The target is a lysozyme inhibitor of the LprI family from Pectobacterium, possibly a single domain of the full protein. Its binding site is a mostly helical surface of aliphatic and aromatic side chains, bordered by charged ones.

Target sequence: MNQCAADEYKKVDGELNQLYQDVVKRVVIEEHKALLKSAQRKWIAYRDADCEFQIFPTTGGSVHGMVYSQCLTEKMPSA

The starting design is a 71-residue minibinder: SSEEETSSSSRSEIAAQFRIIIALREGINRKVARARKNGGSAQERLAIIIAGLKQLIPLLKSILKRLEEKS

Backbone model:
């Protein structure tokens, strides 16, 4: 909720994104590629679920869908 | 120390580390869901997420190091 936690999340998420990309570049074996994709899919699903948690108190209002979409956009990694 | 054994061992270790990452992410999801069910705040859930993600960093670094050793 506060700015310090949001900044820390962005830092950790950014570092993980970089490490993930470095691993993707070097994975050759098909077994490892499948496991890597599975780990990434669970990370993405986790991020989407987190946006549901953040907007849950607004459930029952007309803004629920709009707030959820904005959360996903803000949490999408930069290129 | 044969190359066959070393290569097979490294392949198995990388796979095991990926499986640990997958399990850790599933554990984070369960902790967040439990906190939500128990009425935990958004700040409390974010703290769980941050702590869990920090545990992933050394695992990915270890995998990356092993991959670089093979190249």
């Amino acid at each position: 909720m506060n700015q310090c936690a949001a900044d820390e999340y962005k830092k950790v998420d950014g570092e993980l994104n970089q490490l993930y990309q470095d691993v993707v570049k070097r994975v050759v074996i098909e077994e490892h590629k499948a496991l890597l994709k599975s780990a990434q899919r669970k990370w993405i699903a986790y991020r989407d679920a987190d946006c549901e948690f953040q907007i849950f108190p607004t459930t029952g209002g007309s803004v629920h869908g709009m707030v959820y979409s904005q959360c996903l956009t803000e949490k999408m990694p930069s290129a | 120390s044969s190359e066959e054994e070393t290569s097979s061992s490294s392949r198995s270790e990388i796979a095991a580390q990926f499986r640990i990452i997958i399990a850790l992410r599933e554990g984070i999801n369960r902790k967040v869901a439990r906190a939500r069910k128990n009425g935990g705040s958004a700040q409390e859930r974010l703290a769980i997420i941050i702590a869990g993600l920090k545990q992933l960093i050394p695992l990915l670094k270890s995998i990356l190091k092993r991959l670089e050793e093979k190249s």

Two binder helices cover the site. Helix 1 runs past the target's His32, Leu35, Lys42 and Tyr46, while helix 2 follows the target's Tyr9, Val12, Leu16, Leu19 and Val23. All structures and all effects on binding are computed, not measured. Each step mutates the best design so far, called the reference, and is compared with it.

Step 1, I22N+I50L+L53N, ranks about level with the starting design. On helix 1, Asn22 adds hydrogen bonds to the target's Ser38 and Lys42 and to its backbone at Leu35 and Ala39. On helix 2, Leu50 shifts toward target Val12, and Asn53 trades some packing for a hydrogen bond to target Tyr46. Losses elsewhere, including binder Glu26's salt bridge, may offset these gains, and the reference stays.

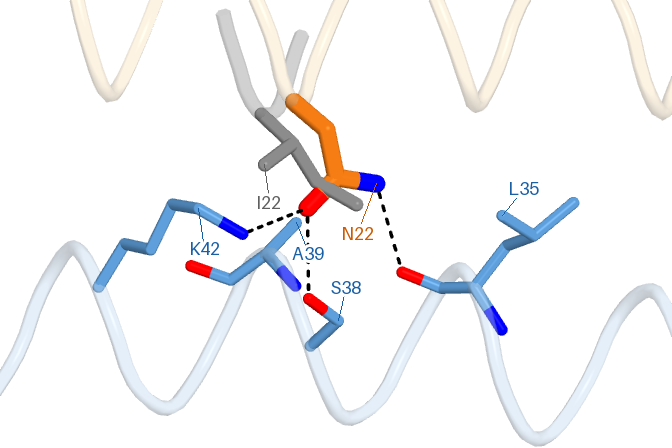
I22N beside target Leu35, Ser38, Ala39 and Lys42, with the old side chain gray, the new one orange and target residues blue. These views use one predicted model apiece and draw its polar contacts as dashes; some don't hold up in repeat predictions, and the text doesn't count them.

Step 2 tries R11E+R25F, and predicted binding is essentially unchanged. Binder Glu11 keeps arginine's contacts with target Ile29 and His32, suggesting that charge matters little there. Binder Phe25 extends to target Tyr46, but binder Ile28 loses that same ring.

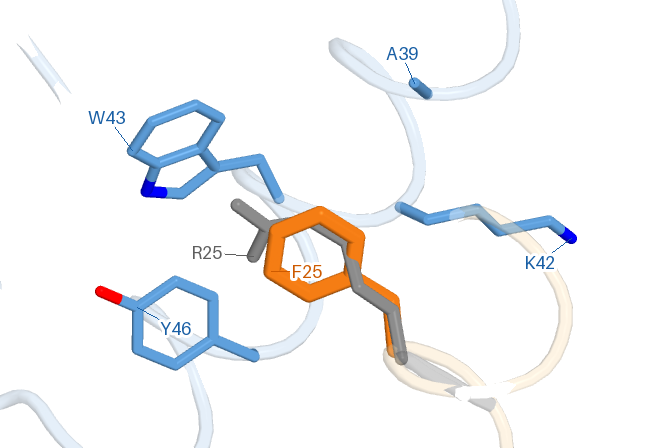
R25F among target Ala39, Lys42, Trp43 and Tyr46.

With I21L+L53S, step 3 is predicted to bind about as well as the reference. Binder Leu21 reaches target Tyr20, while the small Ser53 gives up most of leucine's packing on target Tyr9, Val12 and Leu16. Gain and loss may cancel.

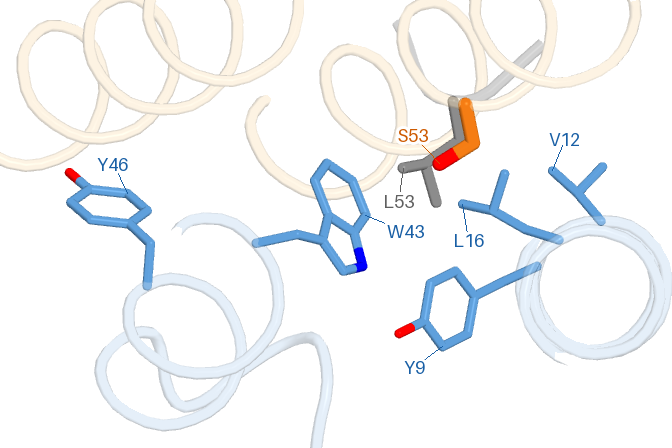
L53S with target Tyr9, Val12, Leu16 and Tyr46.

Step 4, I22N+R25H+I50L, is predicted to bind more tightly and becomes the reference. Binder Arg25 lay against target Lys42 and Trp43. His25 keeps both, adds packing on target Ala39 and Tyr46, and hydrogen-bonds to target Tyr20 and Tyr46. A compact ring that can donate and accept hydrogen bonds plausibly suits these tyrosine hydroxyls. The binder's Asn22 and Leu50 repeat their contacts from step 1, which points toward His25, although no variant isolates it.

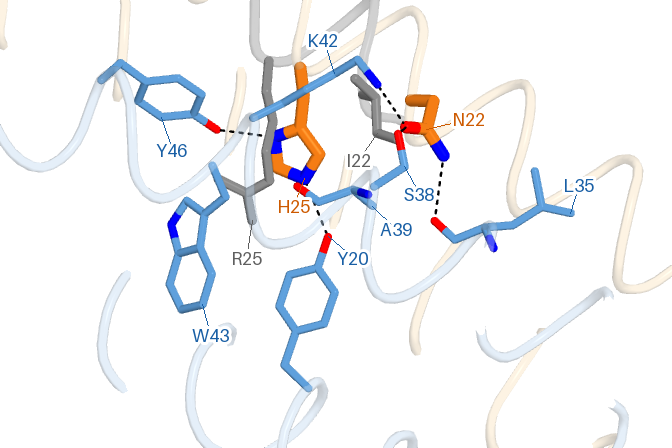
R25H and I22N with target Tyr20, Ser38, Ala39, Lys42, Trp43 and Tyr46.

In step 5, F18L+L46M+K54R leaves the modelled interaction about as strong as before. Binder Leu18 loses target Val23, while Met46, early in helix 2, picks up target Ala6. Binder Arg54 no longer touches target Val12 but preserves the salt bridge to target Glu8.

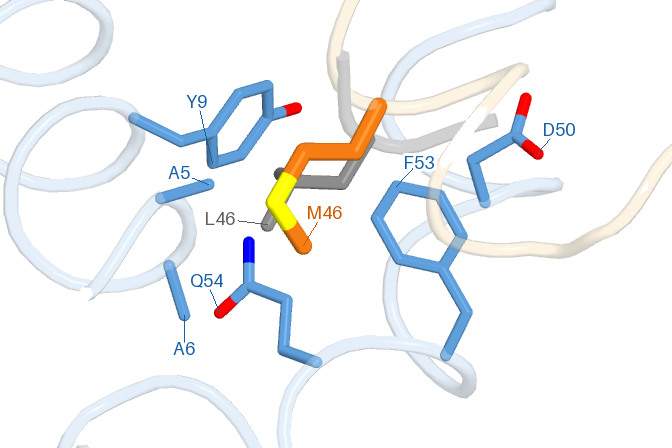
L46M near target Ala5, Ala6, Tyr9 and Phe53.

Step 6 makes I28M+K54W+K61D and ranks far lower. Binder Met28 still rests on target Tyr46, but the salt bridges from the helix 2 lysines to target Glu8 and Glu15 disappear. Trp54 substitutes an uncharged hydrogen bond donor, and Asp61 brings negative charge toward this acidic edge. Lost charge pairing is the likely cause, though the effects cannot be separated.

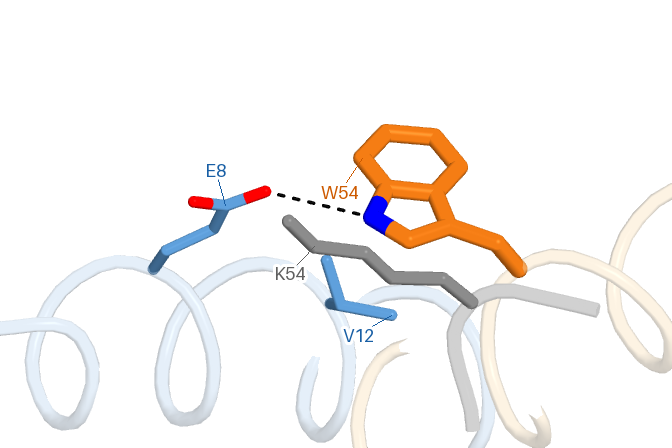
K54W beside target Glu8 and Val12.

Q43E+I49M, in step 7, makes no clear difference to predicted binding. Binder Glu43 reaches the target's Met1 and Asn2, and binder Met49 adds target Phe53 to isoleucine's contacts. Meanwhile binder Asn29 loses its hydrogen bonds to the target backbone, perhaps evening things out.

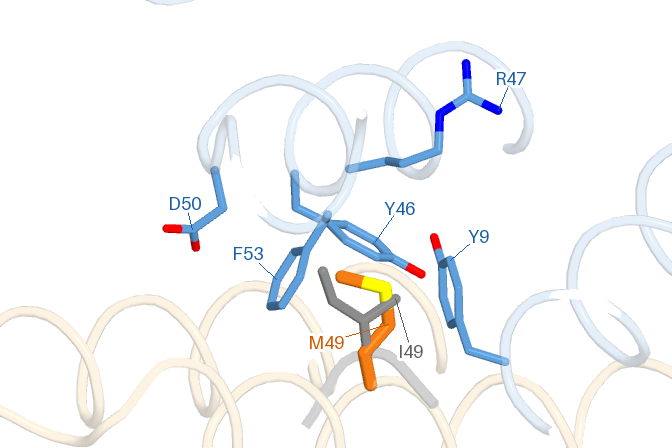
I49M among target Tyr9, Tyr46 and Phe53.

Step 8, N29A+L46M+E68D, ranks alongside the reference. Binder Ala29 still touches target Tyr46 but cannot make asparagine's hydrogen bonds, so these appear dispensable. Binder Met46 exchanges target Ala5 and Phe53 for Gln54, and binder Asp68 forms a salt bridge with target Arg26.

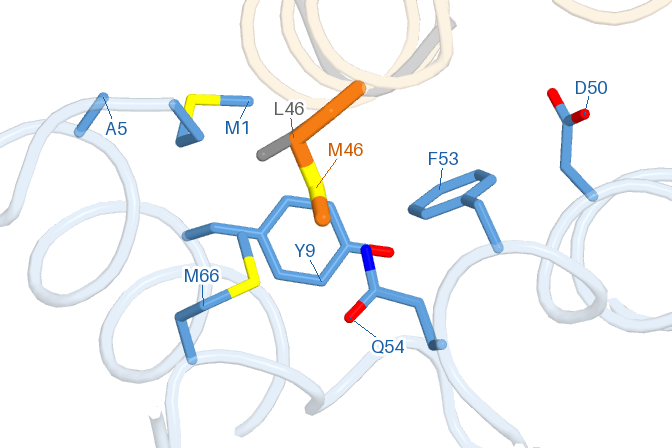
L46M with target Ala5, Tyr9, Phe53 and Gln54.

Step 9 introduces L46I+L60A, and predicted binding holds steady. Binder Ile46 retains only target Tyr9, and Ala60 leaves target Leu16 while staying against Leu19 and Tyr20. Binder Leu56 now covers that target leucine, which may compensate.

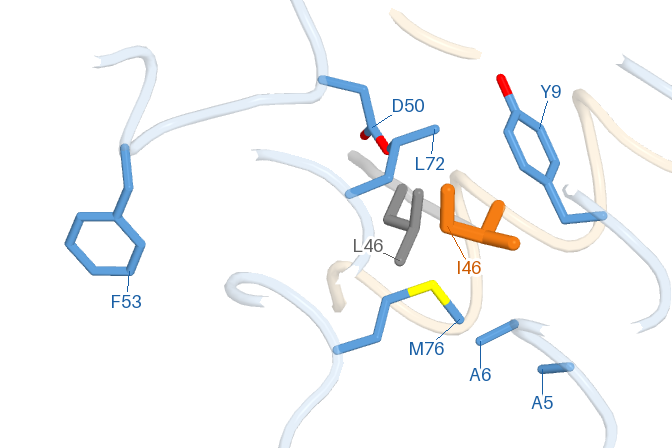
L46I near target Ala5, Tyr9 and Phe53.

With F18L+I28V+L46M in step 10, the modelled interaction gets weaker. Binder Leu18 loses target Val23, Met46 keeps only target Tyr9, and Val28 stays on target Tyr46. F18L and L46M were tolerated together in step 5, so small packing losses may be accumulating, but the contacts single out no cause.

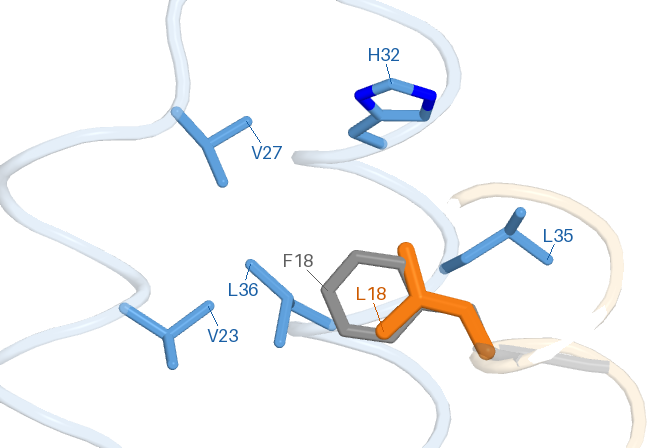
F18L among target Val23, Val27, His32, Leu35 and Leu36.

Step 11, I14L+I28Y+N29D, is predicted to bind worse. The binder's Leu14 and Tyr28 keep the old partners, target His32 and Tyr46. Binder Asp29, however, loses the backbone hydrogen bonds and nearly all contact with target Tyr46, and binder His25 loses its hydrogen bond to that tyrosine. Since alanine was tolerated at 29, the new charge or the bulkier neighbor at 28 may be disturbing this patch.

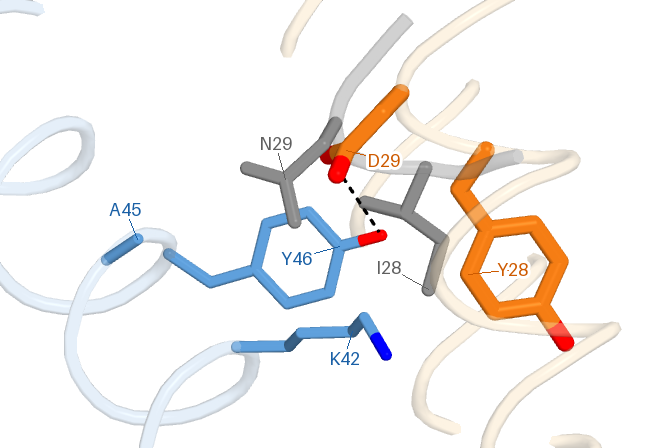
N29D and I28Y beside target Lys42, Ala45 and Tyr46.

In step 12, R36K+L53M+I57V ranks about the same as the reference. Binder Lys36 hydrogen-bonds to the backbone of target Ala49. The binder's Met53 and Val57 preserve the earlier packing and add target Asp13 and Leu16, respectively. These swaps conserve charge or hydrophobicity, which may explain their lack of effect.

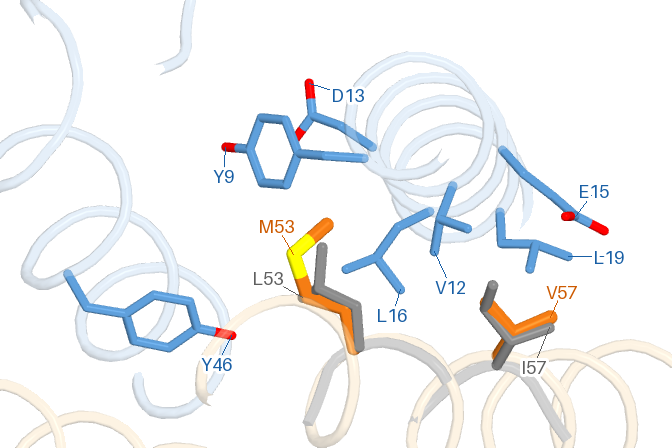
L53M and I57V along target Val12, Asp13, Glu15, Leu16 and Leu19.

Step 13 brings N22R+N29R+L50F, and predicted binding is much weaker. Both arginines lose the hydrogen bonds of the asparagines they replace, with binder Arg22 touching only target Leu35. Binder Phe50 adds target Tyr9, but binder Arg11 comes away from target Ile29 and His32. Long, positive side chains near target Lys42 may unseat helix 1, though a cost from the larger residue at 50 cannot be excluded.

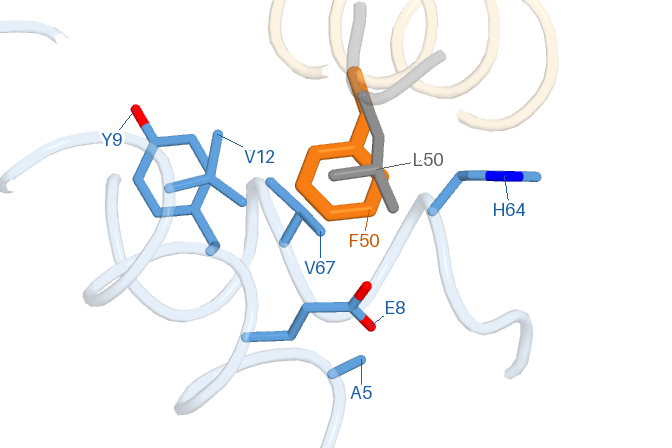
L50F against target Glu8, Tyr9 and Val12.

Step 14, R11K+F18G+L64W, ranks lower. Binder Lys11 behaves like the arginine, but Gly18 vacates the patch formed by target Val23, His32, Leu35 and Leu36, and binder Trp64 loses target Arg26. Glycine offers no side chain to bury and tends to destabilize helices, making F18G the likeliest contributor.

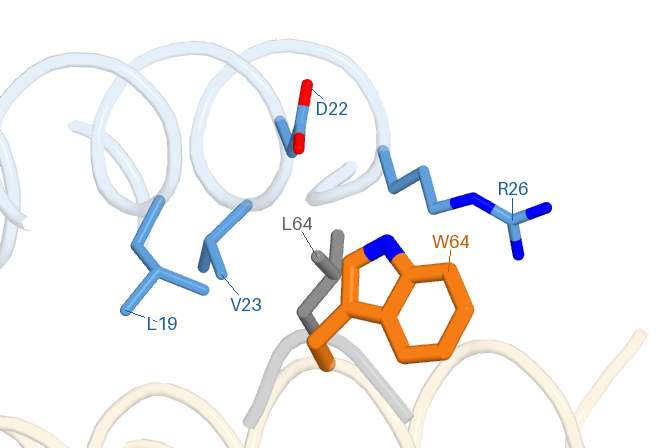
L64W near target Leu19, Asp22, Val23 and Arg26.

The design in step 15, L64N+L67D+K70I, is predicted to bind more weakly. Both leucines, near the end of helix 2, covered target Val23. Binder Asn64 now only hydrogen-bonds to that residue's backbone, and Asp67 keeps only target Arg26. Binder Ile70 gains target Arg26 and Val27, apparently too little to replace the lost hydrophobic packing.

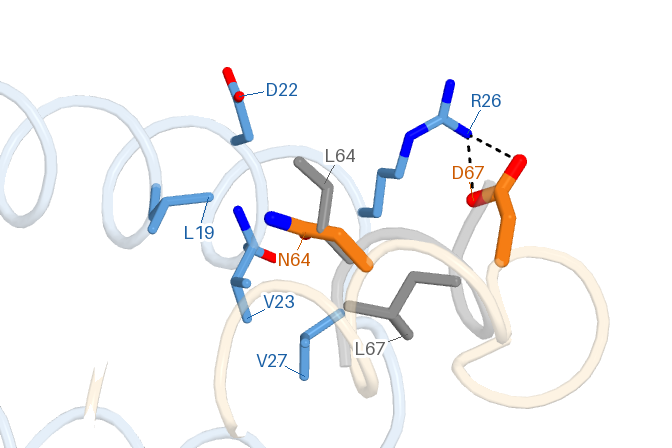
L64N and L67D with target Asp22, Val23, Arg26 and Val27.

Step 16, L53N+I63V, ranks higher and becomes the reference. Binder Asn53 gives up packing on target Tyr9 and Val12, stays against Leu16, and hydrogen-bonds to Tyr46. Binder Val63 withdraws from target Val23, while binder Phe18 gains target Val27. L53N brought no net gain in step 1, when position 25 was arginine, so it may work best with His25 bonding to the same tyrosine. The contribution of I63V is not separated.

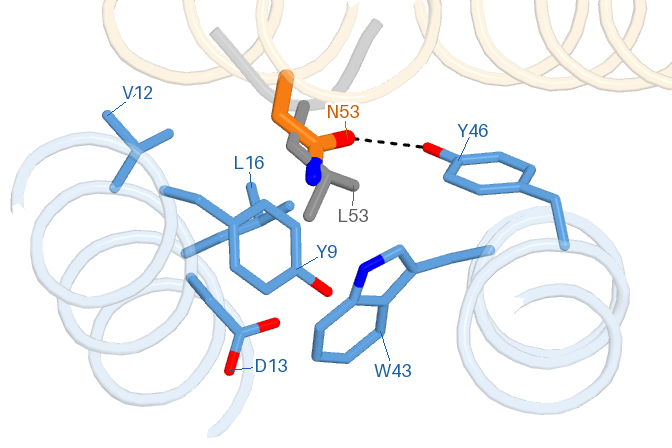
L53N among target Tyr9, Val12, Leu16 and Tyr46.

Step 17 applies I28V+L46M, with little change in predicted binding. Binder Val28 holds target Tyr46, and Met46 spreads from target Tyr9 onto Met1, Ala6, Phe53 and Phe56. Methionine has found different partners in each variant, which suggests that it has no single snug fit here.

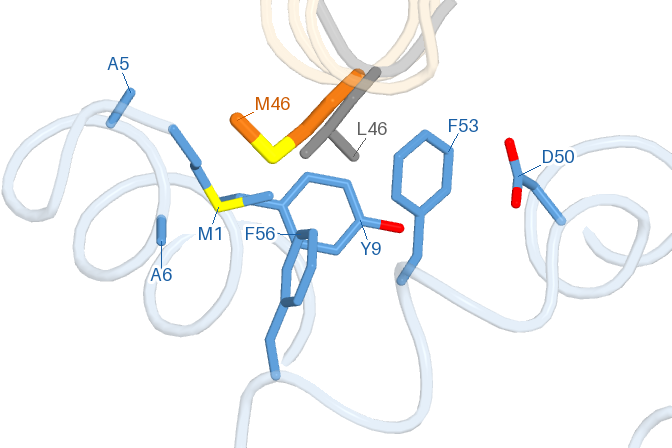
L46M with target Met1, Ala6, Tyr9, Phe53 and Phe56.

After A15V+L46F+L67H in step 18, the modelled interaction is weaker. Binder Val15 settles against target Leu35, and Phe46 adds target Ala5 and Phe53, but binder His67 loses target Val23 and Val27. As in step 15, uncovering these valines may outweigh the gains, although the binder's Arg11, Arg19 and Glu68 also lose contacts.

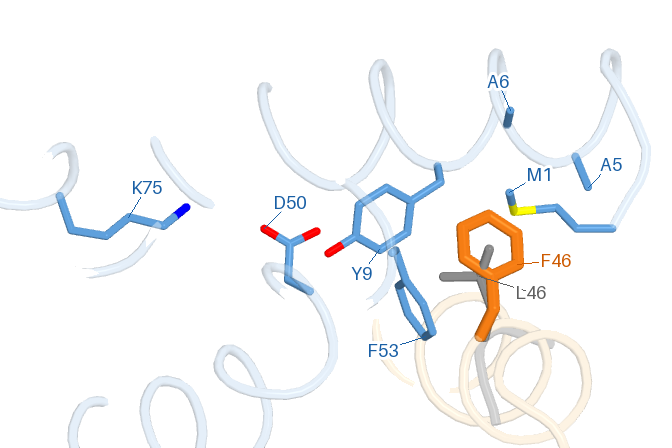
L46F beside target Ala5, Tyr9 and Phe53.

Step 19, I49V+L56G, is predicted to bind much like the reference. Binder Val49 keeps target Tyr9 and Tyr46 and exchanges Asp50 for Phe53. Binder Leu56 only grazed the target, so glycine removes little interface, and the binder's Arg36 and Arg45 form new salt bridges.

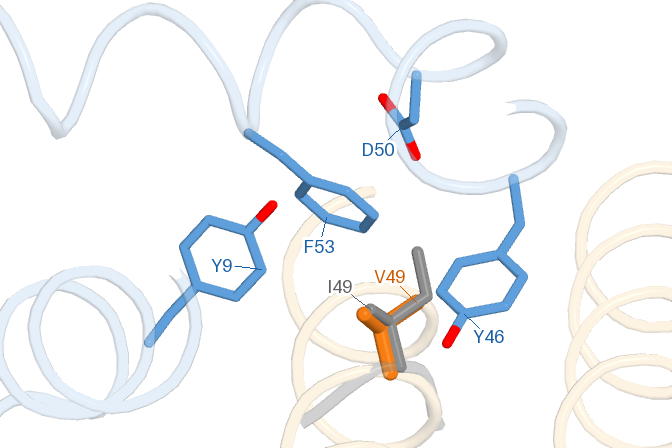
I49V among target Tyr9, Tyr46, Asp50 and Phe53.

The best design overall comes from step 16 and carries I22N+R25H+I50L+L53N+I63V. It ranks higher than the start, and its interface is predicted with confidence.

Final sequence: SSEEETSSSSRSEIAAQFRIINALHEGINRKVARARKNGGSAQERLAIILAGNKQLIPLLKSVLKRLEEKS

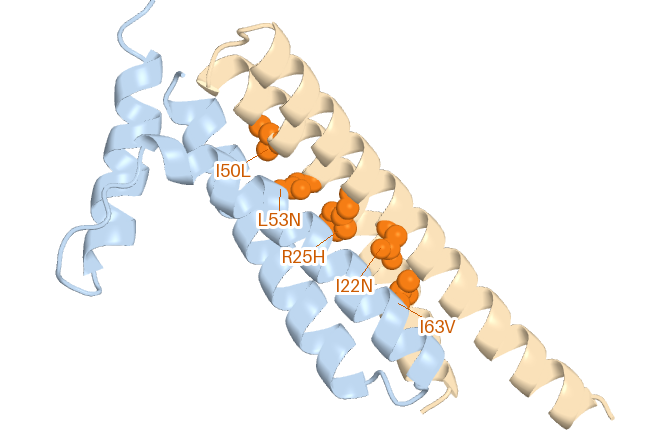
The final complex, with the target pale blue, the binder pale orange and the side chains that differ from the start as orange spheres.

Against this target, the predictions favor a center of compact hydrogen-bonding side chains flanked by hydrophobic packing. Binder Asn22 engages the target from Leu35 to Lys42, while binder His25 and Asn53 converge on target Tyr46, the histidine also reaching Tyr20. These residues arrived with other mutations, so the evidence supports them as a set.

Around that center, the models favor a large hydrophobic residue such as phenylalanine at binder position 18, aliphatic residues at 49, 50 and 57, and leucines at 64 and 67 over target Val23. Positive charge is best kept at binder positions 54 and 61, near target Glu8 and Glu15. Binder positions 11, 46 and 56 appear more forgiving, and extra contacts from 46 bring no predicted gain.

The changes to avoid, all seen in combinations with weaker predicted binding, are glycine at binder position 18, arginines at 22 and 29, aspartate at 29 beside a bulky 28, polar replacements for the leucines at 64 and 67, and removal of the positive charges at both 54 and 61.